Mutational analysis of a minibinder against Immunity protein 53

The target is Immunity protein 53 of a polymorphic toxin system from Actinomycetes.

Target sequence: MIRFDLAEFAAAVHRCAPRWERAGIRWTLTFGPEYDKPAAWVDCETGDSTGHLIVWTSGEAELDTADLTTGIVHPTHYDLTGPQELHTCLDELTNRLTGTV

Starting binder sequence: MSEKEAVKRIFKEFKKDVKRLIEEAPSKGIPPRGFVLLIGLIIKRIPNKDLKSVYERLEEAFEEGVEKGEIDYEKFEELLDELIEILEQ

Co-folded model of the target and the binder:
């Protein structure tokens, strides 16, 4: 059974933070309540979009972004097998918020 | 389109998918926390006290359901309808 370390998720988020801040992206990291399935997430906001990446210790992750000029929501589910894949998920979040494909 | 119109479109799409979200969340052992979070992020951008009040009730009902191990999806759908009604005013 793989257990995802939420501290590694937090570290990965903090590595992305300078890039987000340079791009004008506001971000907030939250650890979920102890009565829920253990999770952490980062919320990101720009002038035109908003989104988040949530990761559970079970290895599931959900990336959701909303484009507030078009009304389009893009949900994506991941089944992570290791912490290396966190970079992929965070890059996708960043690319959606900055319009980079 | 305006941000208000975009948000209304987003919430109407969410309503269309409520059944699928209900089915996926229990089957995966993951509560629909991501969905609730996205709604909150979107509502935060709109200066409307009624939207914020309805969202607070939605979040409260969700957290209560998670804590008790049984989410009231009918209540969730009702509160989403209230959000859409406010946006249609």
């Amino acid at each position: 059974m793989i257990r995802f370390d939420l501290a590694e998720f937090a570290a990965a988020v903090h590595r992305c933070a300078p890039r987000w801040e340079r791009a004008g992206i506001r971000w907030t990291l939250t650890f979920g309540p102890e009565y829920d399935k253990p999770a952490a997430w980062v919320d990101c906001e720009t002038g035109d979009s908003t989104g988040h990446l949530i990761v559970w210790t079970s290895g599931e992750a959900e990336l959701d972004t909303a484009d507030l000029t078009t009304g389009i929501v893009h949900p994506t589910h991941y089944d992570l097998t290791g912490p290396q894949e966190l970079h992929t998920c965070l890059d996708e979040l960043t690319n959606r918020l900055t319009g980079t494909v | 389109m305006s941000e208000k119109e975009a948000v209304k479109r987003i919430f109407k799409e969410f309503k269309k998918d409520v059944k699928r979200l209900i089915e996926e969340a229990p089957s995966k052992g993951i509560p629909p926390r991501g969905f609730v979070l996205l709604i909150g992020l979107i509502i935060k951008r709109i200066p409307n006290k009624d939207l914020k009040s309805v969202y607070e009730r939605l979040e409260e009902a969700f957290e209560e359901g998670v804590e008790k191990g049984e989410i009231d999806y009918e209540k969730f759908e009702e509160l989403l309808d209230e959000l859409i009604e406010i946006l249609e005013q």

All structures and changes in binding described here are predictions, not measurements.

Candidate 1. The mutation is R to I at position 33, in binder helix 2, where the arginine forms a salt bridge with target D36 and lies against target P33, W41 and I54. Predicted affinity falls sharply, and the starting design remains the parent sequence. The isoleucine touches target I54 and W56 but cannot pair with D36. In binder helix 3, E63 and E67 also lose target Y35, and V66 loses target D36. The arginine probably helps secure this target loop, offering its charged tip to the aspartate while its long stem covers the neighboring strands.

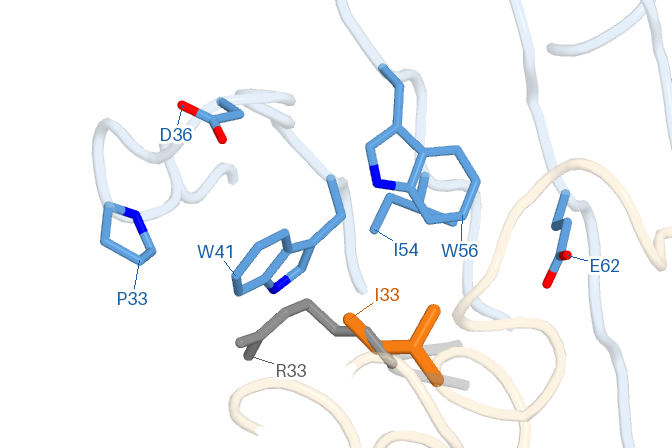
R to I at binder position 33 near target P33, D36, W41, I54 and W56, with the old side chain in gray, the new one in orange and target residues in blue. Only one of the repeated predictions is pictured each time, with dashes for its possible hydrogen bonds; some don't hold up in repeat predictions, and the text doesn't count them.

Candidate 2. I to V at position 42 shortens a residue of binder helix 2 that rests against target L68. The change is computed to be unfavorable and is not kept. Valine still reaches L68, so the pattern of contacts does not explain the result, although a side chain one carbon smaller may fill the space less snugly.

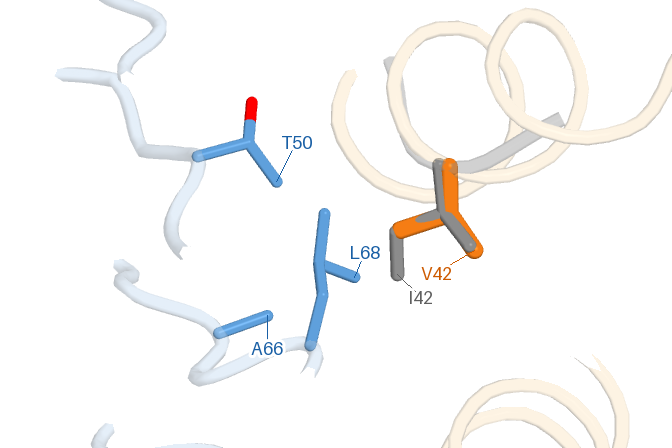
I to V at binder position 42, shown with target T50, A66 and L68.

Candidate 3. F to I at position 76 alters a residue of binder helix 4 that has no persistent contact with the target. The mutation is predicted to destabilize the complex greatly, and the parent sequence stands. Isoleucine also stays clear of the target, yet binder R33 loses its salt bridge to target D36, and binder E63 and V66 lose target Y35. The phenylalanine may support the helical packing that holds these residues in place.

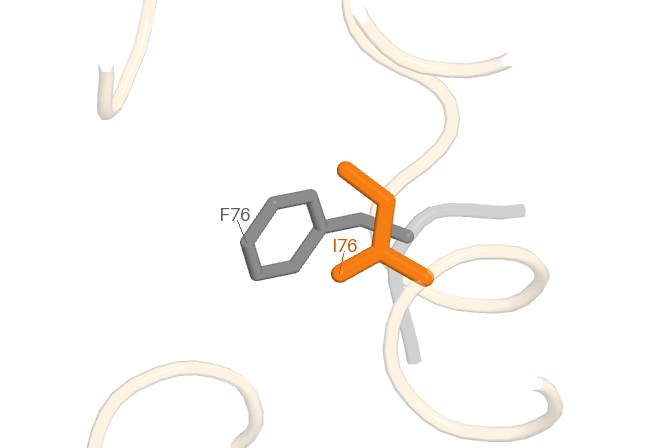
F to I at binder position 76, with no target residue near enough to be drawn.

Candidate 4. The mutation is L to F at position 41, where the leucine of binder helix 2 sits against target D43 and T50. Predicted affinity drops steeply, so leucine is retained. The candidate cannot be placed reliably on the target, leaving its contacts unknown. A rigid aromatic ring is plausibly too bulky where the helix lies across the target's strands.

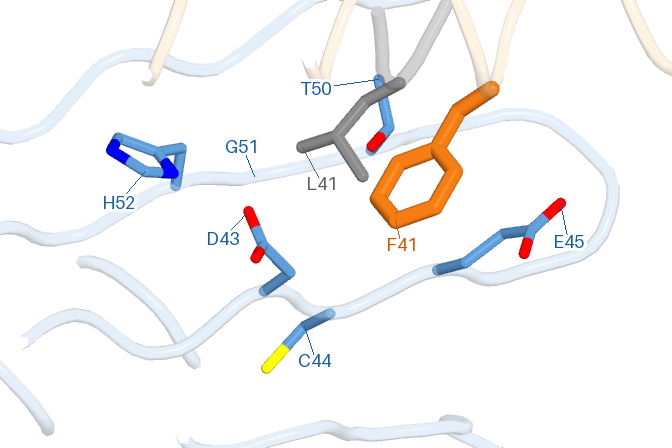
L to F at binder position 41, shown with target D43, E45, T50 and H52.

Candidate 5. Two mutations are combined, D to M at position 17 in binder helix 1 and F to M at position 35 in helix 2. Neither original residue makes lasting contact with the target. Predicted affinity rises, and this candidate becomes the parent sequence. The methionines do not engage the target either, but binder L38 gains contact with target H52. Their flexible, nonpolar side chains may let the helices settle differently, although the contribution of each mutation cannot be separated.

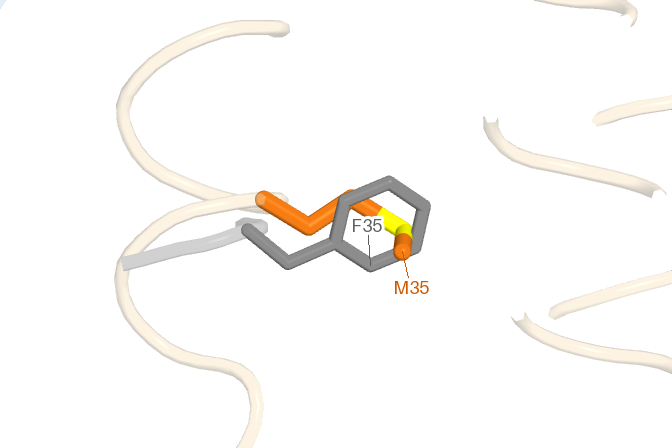
F to M at binder position 35, with no target residue within drawing range.

Candidate 6. A to N at position 25, in a binder loop, is paired with L to Y at position 80, in helix 4. Neither site regularly touches the target in the parent sequence. The pair is computed to be highly unfavorable and is set aside. No dependable bound arrangement emerges, so there are no contacts to interpret. Both mutations introduce larger, more polar side chains, which could disturb the binder's own fold.

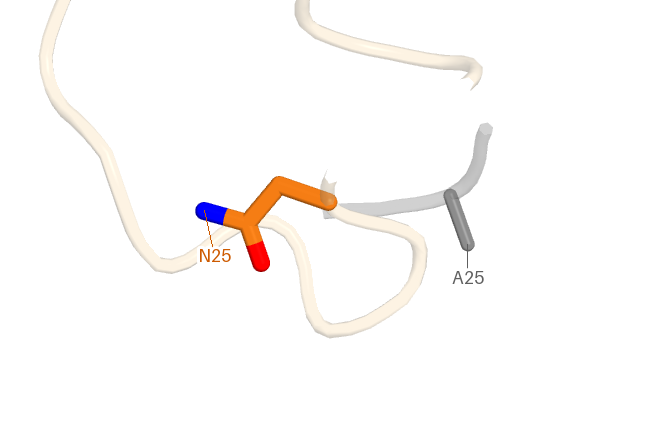
A to N at binder position 25, with the candidate overlaid on the earlier design's pose and no target residue close enough to draw.

Candidate 7. A to N at position 25 is now made alone, replacing the same loop alanine with no regular target contact. It is predicted to stabilize the complex and joins M17 and M35 in the parent sequence. The asparagine finds no consistent partner on the target, so contacts do not account for the gain; an effect on loop shape is possible. The comparison suggests that the loss in candidate 6 comes from the tyrosine at binder position 80, alone or in combination with N25.

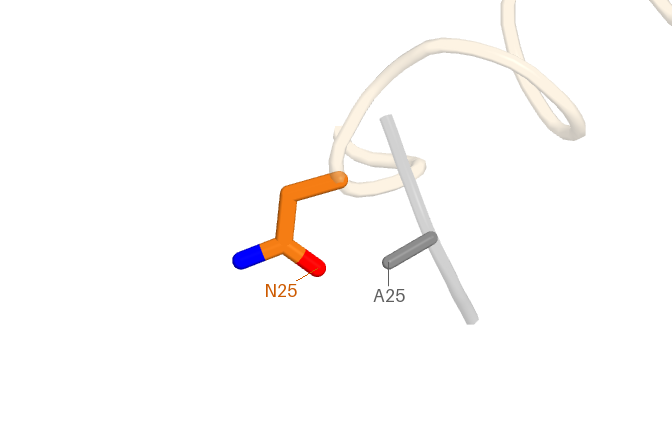
A to N at binder position 25, with the earlier binder overlaid on the candidate's pose and no target residue close enough to draw.

Candidate 8. Binder helix 1 receives R to W at position 9 and F to I at position 14. The arginine hydrogen bonds to the backbone of target T70 and touches target G71, while the phenylalanine rests on target V73. Predicted affinity falls, and neither mutation is carried forward. The tryptophan keeps the G71 contact without the hydrogen bond, and the isoleucine no longer reaches V73. Binder I10 gains target A66 and binder M17 gains target V73 and P75, but binder I30 loses target D64 and P75 and binder P31 loses target E62. The new nonpolar contacts apparently fail to offset the losses, which cannot be assigned to either mutation alone.

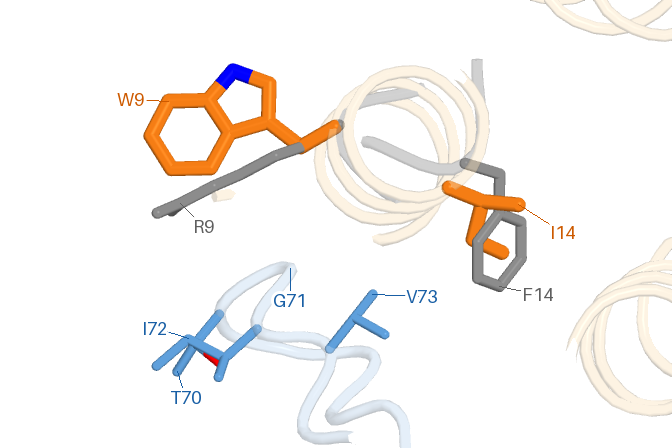
R to W at binder position 9 and F to I at position 14, shown with target T70, G71, I72 and V73.

Candidate 9. E to Q at position 13 removes a negative charge from binder helix 1, at a site with no sustained target contact. Predicted affinity is essentially unchanged, and the parent sequence keeps its glutamate. The glutamine forms a hydrogen bond to the backbone of target G71, while binder L38 loses contact with target T50. These changes may cancel, or the new bond may be worth little more than the bond to water it would replace.

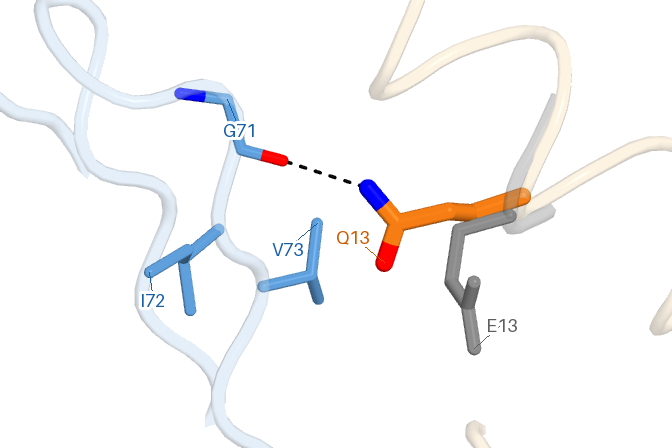
E to Q at binder position 13, shown with target G71, I72 and V73.

Candidate 10. The mutation is L to K at position 21, a site in binder helix 1 that has no stable partner on the target. It is computed to be favorable, and K21 enters the parent sequence. The lysine makes no lasting target contact itself. Binder P31 gains target W56 and binder L38 gains target A66, whereas binder R33 loses target P33 and binder E67 loses target Y35. This suggests a small shift toward the target's strands, and the added positive charge may also suit their acidic surface.

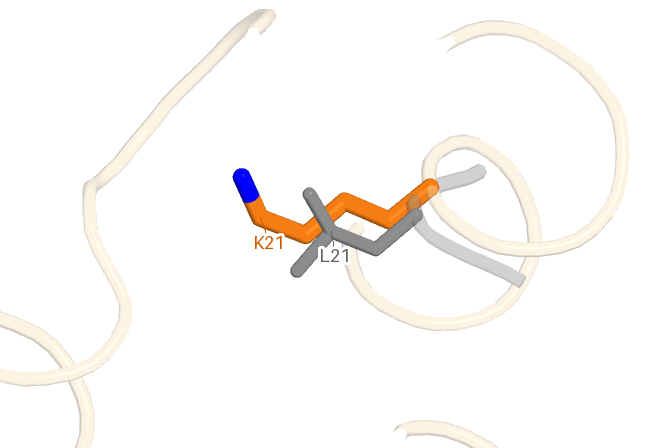
L to K at binder position 21, with no target residue near enough to appear.

Candidate 11. K to R at position 28 preserves the charge of a binder loop residue that does not consistently meet the target. The mutation is predicted to destabilize the complex, and lysine stays. The arginine only grazes target H77 and D79, without forming a steady salt bridge. These marginal contacts offer no clear reason for the loss.

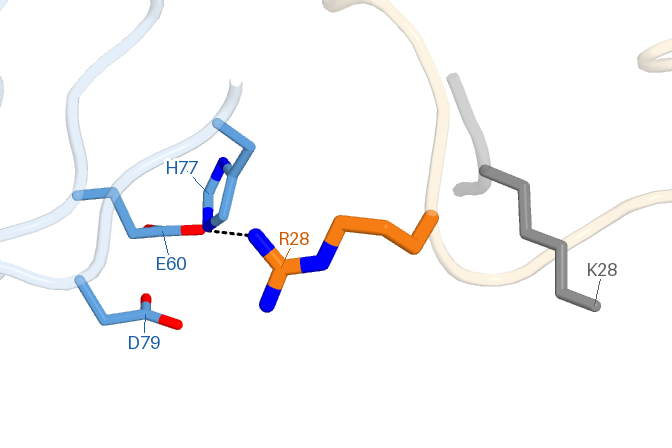
K to R at binder position 28, shown with target E60, H77 and D79.

Candidate 12. L to F at position 37 enlarges a residue of binder helix 2 that nestles among target W41, H52 and I54. A large fall in predicted affinity follows, leaving the parent sequence as it is. The phenylalanine gives up those partners and touches target D43 instead. Along the same helix, L38 loses target A66, L41 loses target D43, and K44 loses its salt bridge to target E45. Binder I10 gains target A66 and L68, and binder E13 gains target V73. The ring probably fits the leucine's site poorly and tilts the binder toward helix 1.

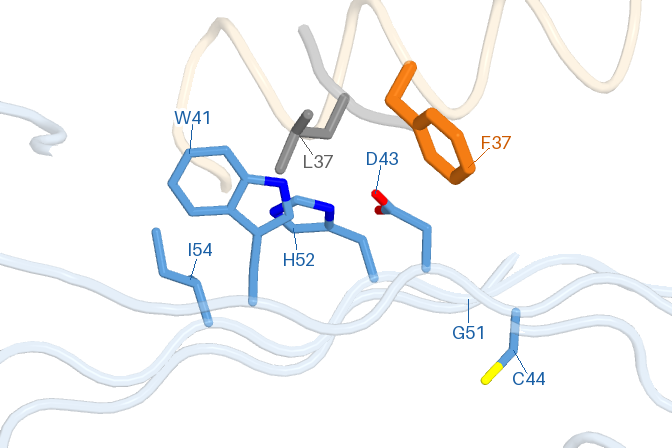
L to F at binder position 37, shown with target W41, D43, H52 and I54.

Candidate 13. R to I at position 33 is made in the current parent sequence, where the binder arginine pairs with target D36 and leans on target W41. The change is computed to be unfavorable and is discarded. Isoleucine touches target W41 and W56, but the salt bridge is gone, binder P31 loses target W56, and binder V66 loses target D36. As in candidate 1, nonpolar contact seems an inadequate substitute for the charge pair.

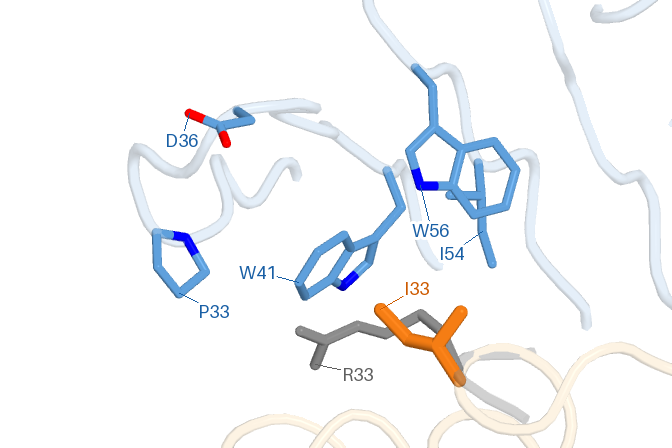
R to I at binder position 33, shown with target P33, D36, W41, I54 and W56.

Candidate 14. R to E at position 33 reverses the charge of the binder residue that contacts target D36 and W41. Predicted affinity falls by a wide margin, and arginine is kept. The glutamate touches only target W56, and again binder P31 loses target W56 and binder V66 loses target D36. Beyond removing the salt bridge, a carboxylate is likely to be repelled by this acidic part of the target.

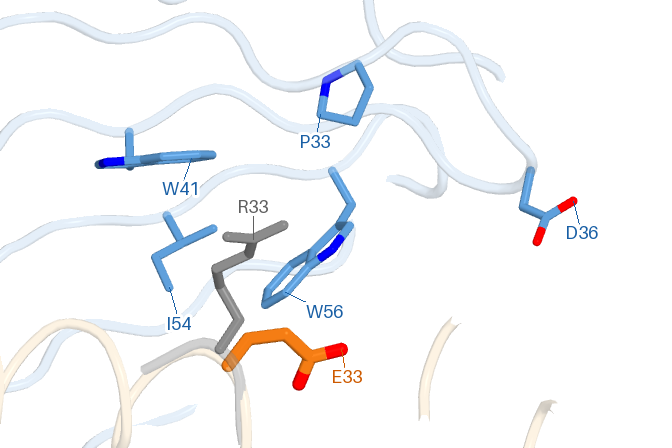
R to E at binder position 33, shown with target P33, D36, W41, I54 and W56.

Candidate 15. The mutation is P to M at position 26, in the binder loop between helices 1 and 2, where the proline has no enduring target contact. It is predicted to destabilize the complex severely and is not adopted. The methionine stays off the target, but the surrounding contacts rearrange. Binder K21 forms a salt bridge and binder N25 a hydrogen bond with target E62, and binder K28 makes a backbone hydrogen bond with target K37. Meanwhile binder I30 loses target D64, and binder P31 loses target W56 and E62. Proline's rigidity may hold the loop in a shape whose packing is worth more than the new polar contacts.

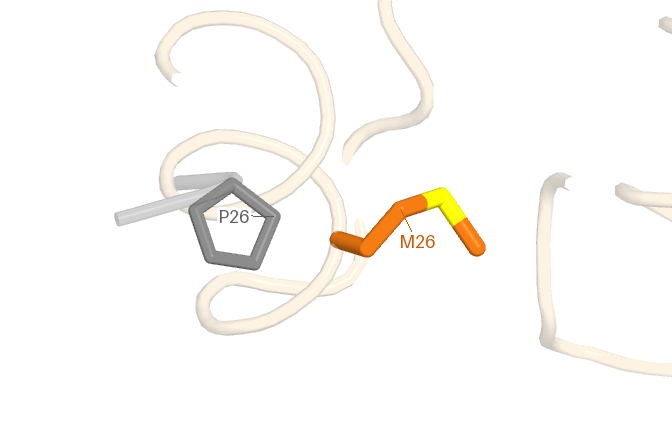
P to M at binder position 26, with the earlier binder overlaid on the candidate's pose and no target residue within drawing range.

Candidate 16. R to T at position 45 replaces an arginine of binder helix 2 that hydrogen bonds to the backbone of target T46 and G47 and lies against target L68. The result is computed to be strongly unfavorable, so the parent sequence is unchanged. Threonine maintains none of these contacts. It is presumably too short to reach the target loop, whose backbone carbonyls are natural partners for arginine's hydrogen bond donors.

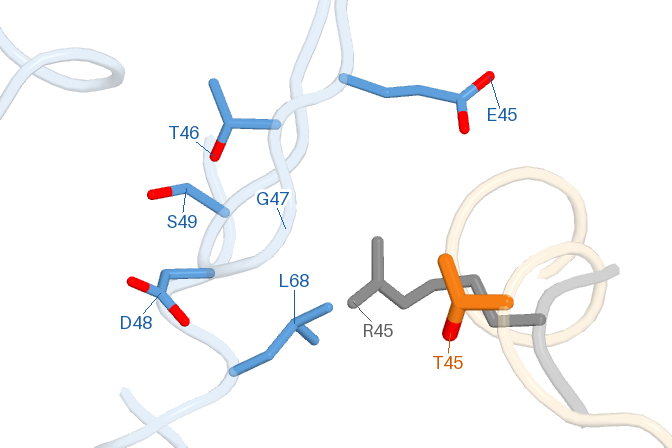
R to T at binder position 45, shown with target E45, T46, G47, D48 and L68.

Candidate 17. R to I at position 33 is combined with I to V at position 42. In the parent sequence, binder R33 contacts target D36 and W41, while binder I42 only brushes target T50, A66 and L68. Predicted affinity falls sharply, and neither mutation is kept. Binder I33 touches target W41 and W56 with no salt bridge, and binder V42 retains the same glancing contacts. Binder I30 loses target D64, and binder P31 loses target W56 and E62. The fall is larger than in candidate 13, suggesting that valine adds a cost, consistent with candidate 2.

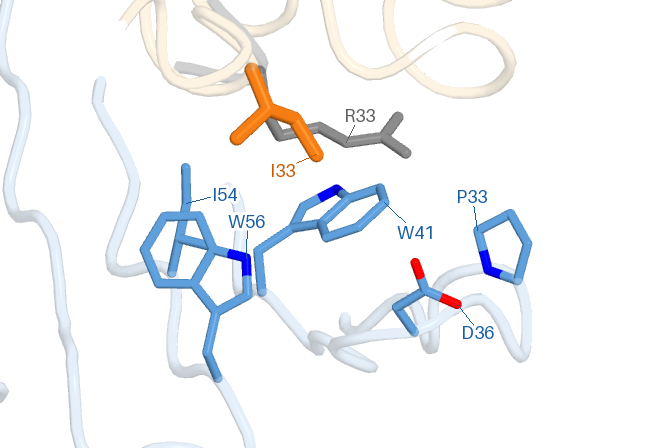
R to I at binder position 33 in the double mutant, shown with target P33, D36, W41, I54 and W56.

The best design overall is candidate 10, whose predicted affinity is far above that of the starting design and whose interface is modelled with confidence. It carries D to M at position 17, L to K at position 21, A to N at position 25 and F to M at position 35.

Final binder sequence: MSEKEAVKRIFKEFKKMVKRKIEENPSKGIPPRGMVLLIGLIIKRIPNKDLKSVYERLEEAFEEGVEKGEIDYEKFEELLDELIEILEQ

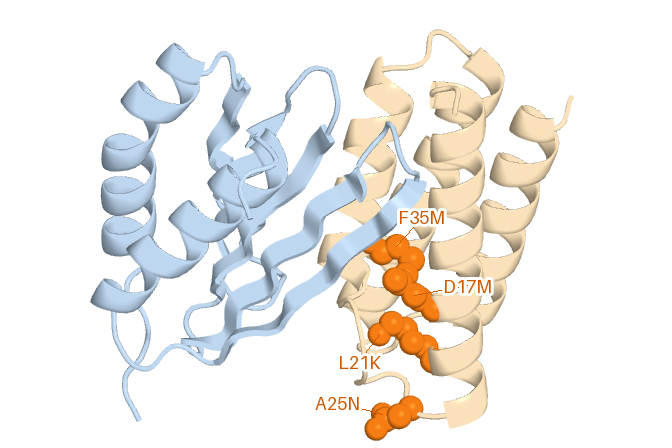
The final complex, with the target in pale blue, the binder in pale orange and the side chains that differ from the starting design as orange spheres.

The predictions favor a binder that lays helix 2 across the target's strands, with aliphatic side chains in the middle and long, positively charged ones at the ends. Binder L37 fits against target W41, H52 and I54, binder L38 against target T50, H52, D64 and A66, and binder L41 against target D43, E45 and T50. Leucine is preferred to phenylalanine at positions 37 and 41, and isoleucine to valine at 42. At the ends, binder R33 pairs with target D36, and binder R45 reaches the backbone of target T46 and G47. Binder K44 pairs with target E45, although it is not varied here.

Around this core, binder R9, I10 and F14 cover target T70, G71 and V73, binder I30 and P31 meet target W56, E62 and D64, and binder V66 rests on target Y35 and D36. Apart from the hydrogen-bonding arginine, these flanking side chains are nonpolar. The predicted gains all come from positions with no steady target contact, which may tune how the interface is presented. The predictions disfavor shortening the arginines of helix 2, placing a negative charge at binder position 33, crowding the central leucine sites with rings, and disturbing binder P26 or F76, which appear to support the interface indirectly.